# Tuning a minibinder against a saposin B-type domain

The target is the saposin B-type domain of sphingomyelin phosphodiesterase A from Dictyostelium discoideum.

Target sequence: IQLSCDVCQIGASLLEDFIKKNASLTEIIKGLSDLCIASKEEQPEVCTGILNNYVPIIVDVLIQSDFTPSQLCGYFKICSATG

Starting binder sequence: NNEKISLKQFLKADKFILEKIDKVLKGDKKEIVKAMKDLVDFVEKEFPNYKEIKERAEEIKELIKNSKKYSEKKLKIEAILKILAIAVAIVAHH

Here is the predicted structure of the unmutated complex.
Amino acid sequence: IQLSCDVCQIGASLLEDFIKKNASLTEIIKGLSDLCIASKEEQPEVCTGILNNYVPIIVDVLIQSDFTPSQLCGYFKICSATG
Amino acid sequence: NNEKISLKQFLKADKFILEKIDKVLKGDKKEIVKAMKDLVDFVEKEFPNYKEIKERAEEIKELIKNSKKYSEKKLKIEAILKILAIAVAIVAHH
């Protein structure tokens, strides 16, 4: 599975917007799952499965920390930016 | 090593990682440290020749070494972030 920096930044922006609006985890997962489809992922079922399992964890961490979703893209080395 | 991780290896690692994240979320500092040690042992055994995965495992070892400096809440957050970083490295090789 290839997760590009551009895709990560789009997902991070969506996630930040969802969190600001107090969206439910179901809404967040659905919105990010549409990104799996839009990115033309070869294995979209693997992409959506990962989101179902990991988005709740990521949201929990972001709420409890000073990290932004965009900073995670750099932290995970998906983007080369340093913060 | 740039060889792709098989779907079978990927799913095995995914199950293990999710199990350890759950233990970190529910655990005290001792249980968080154990979950991190278990994950390091797992990835070193399963993915010994992947530079990026090895680097993420070394970061977890450093977190373990410094764990007493952290509150339980901070250690939990840092552990989850480092475990997720391993998951990302594994995904990048699949």

All structures and binding effects here are model predictions, so experiments might show something different.

## Step 1: I17R and H94Q

In the starting binder, Ile17 on helix 1 rests against target Tyr54, and the terminal His94 lies against target Ile1. Substituting arginine and glutamine is strongly disfavored by the calculation.

The model finds no reliable binding mode. A charge replacing hydrophobic packing at position 17 may be responsible, but the two effects are not separated. The starting design remains the current lead.

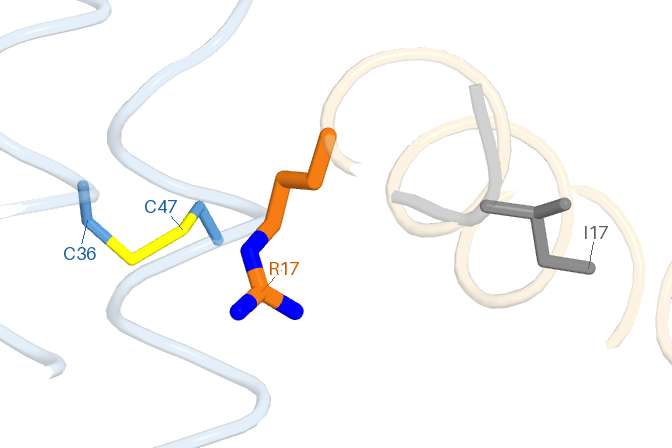
I17R with target Cys36 and Cys47, the earlier binder overlaid on the new pose; the old side chain is gray, the new one orange and target residues blue. These views use one predicted model apiece and draw its polar contacts as dashes; a bond that most other predictions lack is treated as absent in the text.

## Step 2: L18V and V88F

Binder Leu18 on helix 1 contacts target Asn53 and Tyr54, while Val88 on helix 4 meets target Phe76 and Ile78. With the first shortened to valine and the second enlarged to phenylalanine, predicted affinity decreases sharply.

The binder's placement becomes uncertain. Valine may reach too little of the target, or phenylalanine may crowd it.

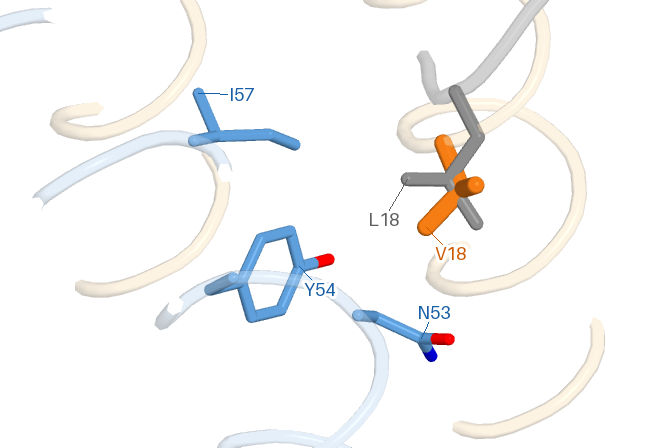
L18V with target Asn53, Tyr54 and Ile57.

## Step 3: I80L and A92N

Both substitutions fall on binder helix 4, where Ile80 sits against target Val61 and Ala92 grazes target Ile1. The pair is computed to be unfavorable.

Leu80 keeps the Val61 contact, Asn92 makes a backbone hydrogen bond to target Gln2, and extra packing appears elsewhere. These contacts do not explain the loss.

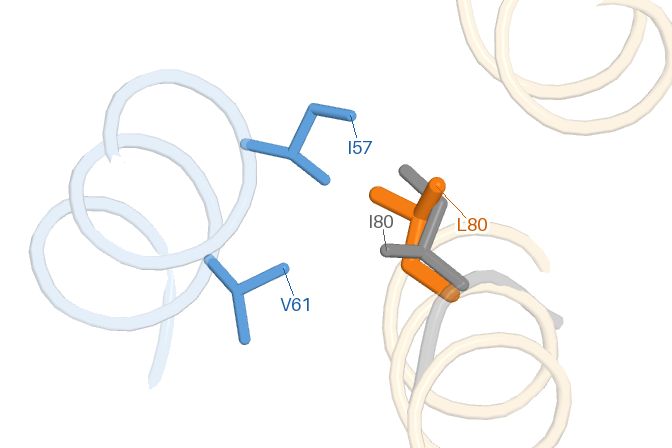
I80L beside target Ile57 and Val61.

## Step 4: D14A and K82D

Binder Asp14 on helix 1 and Lys82 on helix 4 each lean on and hydrogen-bond to a target tyrosine, Tyr54 and Tyr75 respectively. Changing them to alanine and aspartate is predicted to diminish binding greatly.

No dependable complex emerges. Alanine's side chain cannot hydrogen-bond, and aspartate is shorter than lysine and opposite in charge, so both tyrosine contacts may suffer.

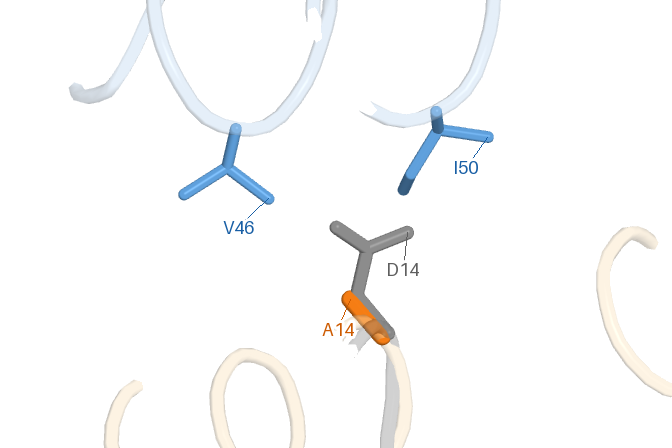
D14A with target Val46 and Ile50, the earlier binder overlaid on the new pose.

## Step 5: I77H and L84W

On binder helix 4, Ile77 touches target Gln64, and Leu84 nestles among target Tyr54, Ile57 and Phe76. The calculation strongly disfavors histidine and tryptophan in their places.

The model cannot settle on a pose. Tryptophan is plausibly too large for the space leucine fills, although the more polar histidine could also contribute.

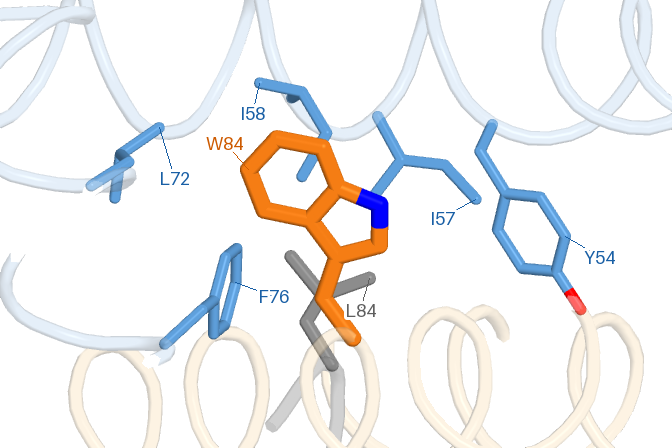
L84W among target Tyr54, Ile57, Ile58, Leu72 and Phe76.

## Step 6: I17F and V88A

Phenylalanine replaces binder Ile17, which contacts target Tyr54, and alanine replaces Val88, which contacts target Phe76 and Ile78. Predicted affinity decreases.

Phe17 only brushes Tyr54, and Ala88 keeps Phe76 but loses Ile78. Thinner packing at both sites probably outweighs a new hydrogen bond from binder Asp14 to target Asn53.

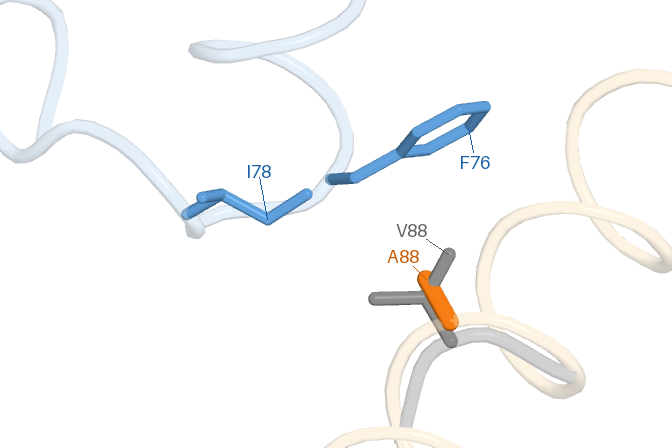
V88A with target Phe76 and Ile78.

## Step 7: K82F and V88A

V88A again trims the binder side chain facing target Phe76 and Ile78, while K82F replaces the lysine that hydrogen-bonds to target Tyr75. This combination is computed to be highly unfavorable.

The pose is too uncertain to show new contacts. Phenylalanine cannot supply lysine's hydrogen bond, which may compound the reduced packing at position 88.

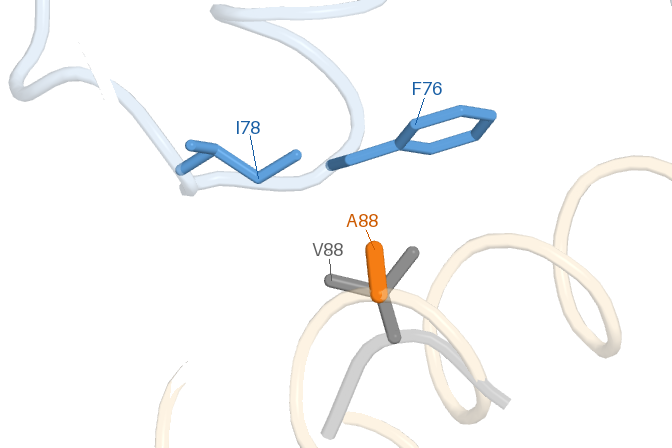
V88A alongside target Phe76 and Ile78.

## Step 8: A87F and H94Q

Binder Ala87 on helix 4 scarcely reaches target Tyr54, and His94 rests on target Ile1. Phenylalanine and glutamine at these positions are predicted to boost binding greatly.

Phe87 lies against target Ile50 and Tyr54, and Gln94 hydrogen-bonds to target Gln43. The ring likely covers hydrophobic surface that alanine leaves open, though neither substitution is tested alone. Both carry forward in the current lead.

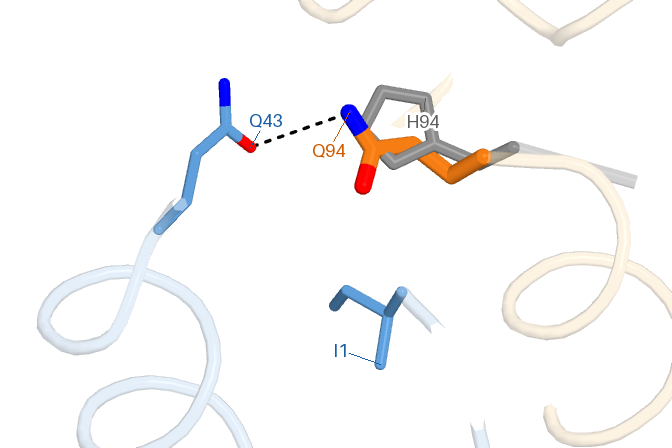
H94Q with target Ile1 and Gln43.

## Step 9: D14T and K82Y

The binder's hydrogen-bonding partners for target Tyr54 and Tyr75, Asp14 and Lys82, become threonine and tyrosine. Relative to the current lead, predicted affinity decreases steeply.

No trustworthy arrangement is found. Both new side chains carry hydroxyl groups, so hydrogen-bonding ability alone seems insufficient; reach and shape may matter too.

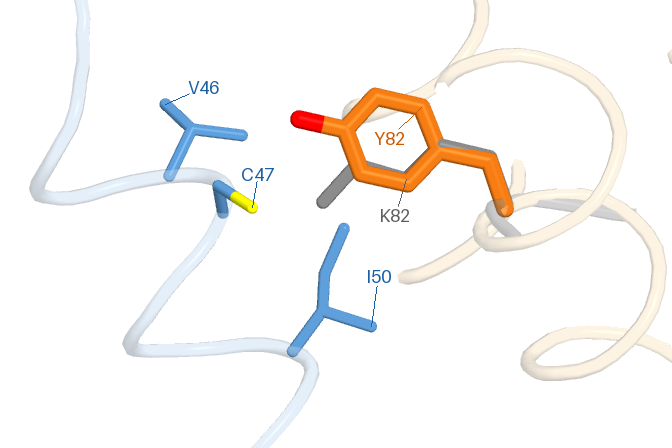
K82Y with target Val46, Cys47 and Ile50, the earlier binder overlaid on the new pose.

## Step 10: K82Y

This step changes only binder Lys82, which lies along target Tyr75 and hydrogen-bonds to it. Tyrosine here is disfavored by the calculation.

Tyr82 still touches Tyr75, but the hydrogen bond now comes from binder Glu78. Binder Leu84 also loses target Ile57, and Ala85 loses target Phe76, suggesting that the bulky ring disturbs how helix 4 sits.

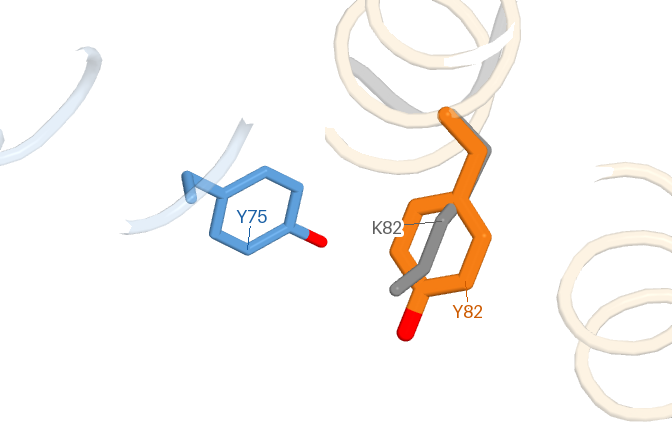
K82Y next to target Tyr75.

## Step 11: L25K

Binder Leu25, on helix 1 at the edge of the interface, makes only glancing contact with target Asp60. With lysine in its place, predicted affinity increases.

Lys25 lightly touches target Ile57 and Asp60. A positive charge near the aspartate probably suits this rim better than leucine does, although no salt bridge appears at this step. L25K joins the current lead.

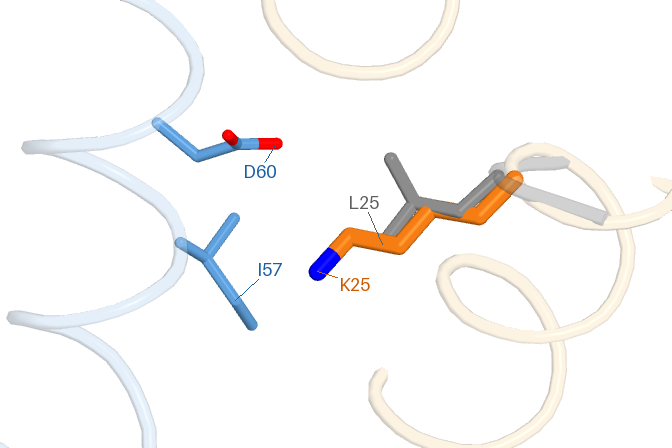
L25K with target Ile57 and Asp60.

## Step 12: L18K

The same exchange is made at binder Leu18, which covers target Asn53 and Tyr54. It is computed to be strongly unfavorable.

Lys18 reaches both residues, but neighboring binder Ile17 loses its contact with Tyr54. Unlike position 25, this site touches no acidic target residue, so the likely cost is partly burying an unpaired charge.

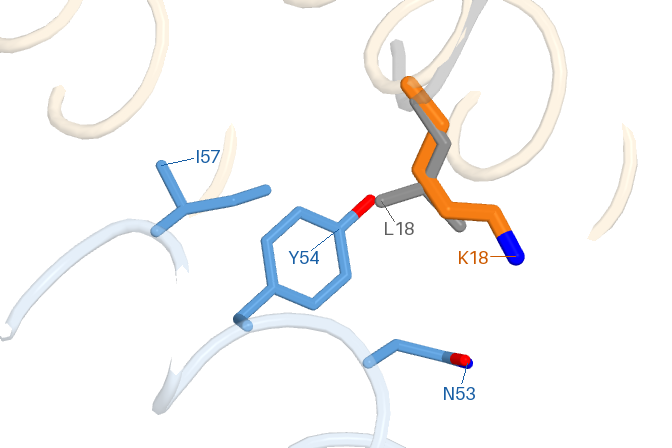
L18K with target Asn53, Tyr54 and Ile57.

## Step 13: E78K

Binder Glu78 on helix 4 just skims target Tyr75. Reversing its charge with lysine leaves predicted affinity essentially unchanged.

Lys78 has no consistent contact with the target, which suggests that this position contributes little. The current lead keeps glutamate.

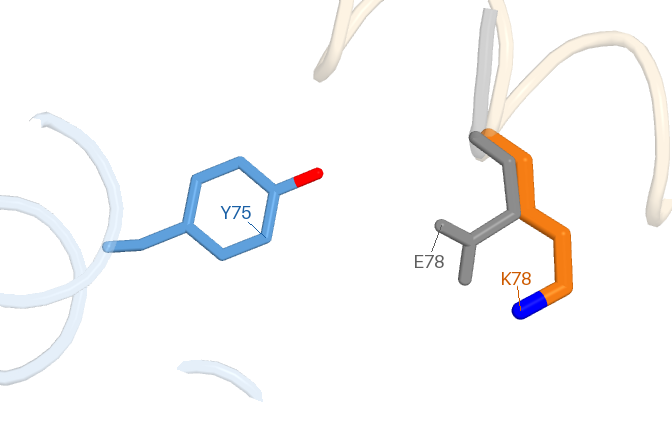
E78K with target Tyr75.

## Step 14: R56F and V88A

Binder Arg56 on helix 3 lies against the similarly charged target Lys77, and Val88 against target Phe76 and Ile78. Substituting phenylalanine and alanine is predicted to diminish binding.

Phe56 contacts target Phe76 and Lys77. Salt bridges also form from binder Glu55 and Glu59 to target Lys77, and from binder Lys25 to target Asp60. Ala88, however, hardly reaches Phe76. Lost packing may outweigh the gains, consistent with the other V88A variants, though that substitution is never isolated.

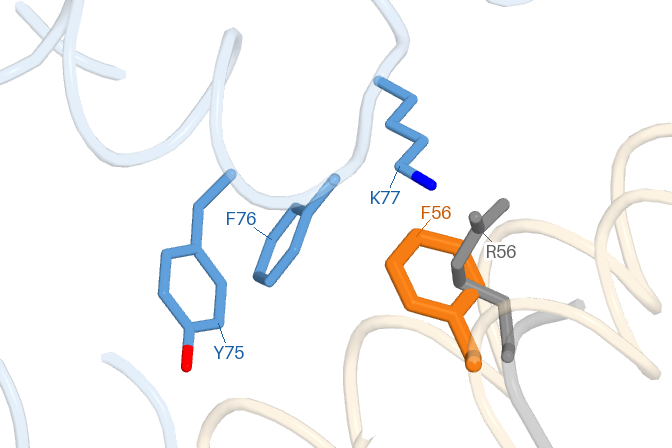
R56F with target Tyr75, Phe76 and Lys77.

## Step 15: D14V and F87E

Valine replaces binder Asp14, which hydrogen-bonds to target Tyr54, and glutamate replaces Phe87, which covers target Ile50 and Tyr54. The calculation disfavors the pair by a wide margin.

Both new residues touch Tyr54, but the hydrogen bond and position 87's contact with Ile50 are gone. Placing a carboxylate on this hydrophobic patch is probably costly as well.

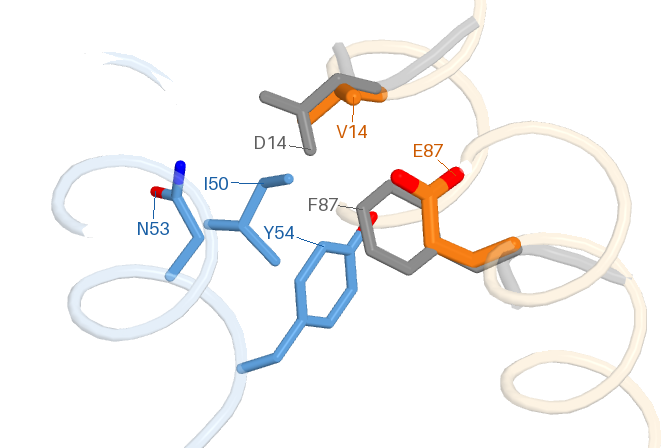
D14V and F87E with target Ile50, Asn53 and Tyr54.

## Step 16: D14Q and L81M

Binder Asp14, the partner of target Tyr54, becomes glutamine. Leu81 on helix 4, which contacts target Val61, Phe67 and Tyr75, becomes methionine. Together they are slightly favored by the calculation.

Gln14 stays against Tyr54, with a backbone hydrogen bond to it. Met81 keeps leucine's contacts and adds target Phe76, while binder Ile77 shifts from target Gln64 to Val61, Ser65 and Phe67. Flexible methionine may fit this cluster a little better, but either substitution could account for the gain. Both are kept.

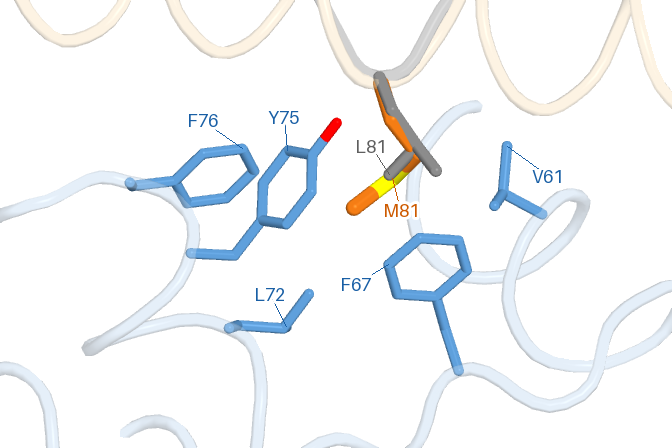
L81M among target Val61, Phe67, Leu72, Tyr75 and Phe76.

## The resulting design

The best design overall carries D14Q, L25K, L81M, A87F and H94Q, and its predicted affinity is far above that of the starting binder.

Final sequence: NNEKISLKQFLKAQKFILEKIDKVKKGDKKEIVKAMKDLVDFVEKEFPNYKEIKERAEEIKELIKNSKKYSEKKLKIEAIMKILAIFVAIVAHQ

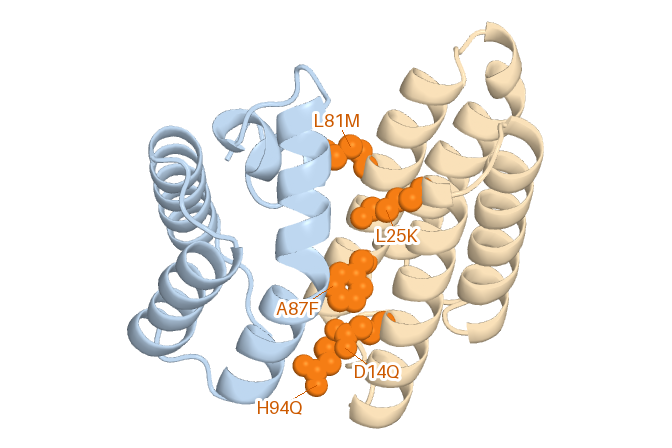
The final complex, with the target pale blue, the binder pale orange and side chains that differ from the start as orange spheres.

## What this target wants from a binder

The predictions favor a largely hydrophobic face built from binder helices 1 and 4. On helix 4, the favored design has an aromatic ring at 87 over target Ile50 and Tyr54, leucine at 84 among target Tyr54, Ile57 and Phe76, and valine at 88 against target Phe76 and Ile78. Methionine or leucine at 81, with isoleucines at 77 and 80, covers the area around target Val61. On helix 1, binder Phe10, Ile17, Leu18 and Ile21 line the target from Val46 to Ile57.

Polar residues are favored at particular sites: glutamine or aspartate at 14 by target Tyr54, lysine at 82 along target Tyr75, and lysine at 25 near target Asp60. Binder Gln94 is retained, though its hydrogen bond does not persist in the final model.

The calculations argue most directly against lysine at binder position 18 and tyrosine at 82. Paired substitutions suggest, less certainly, avoiding charge at 17 or 87, large rings at 84 or 88, and alanine at 88. Extra hydrogen bonds or salt bridges do not reliably raise predicted affinity when hydrophobic packing is lost.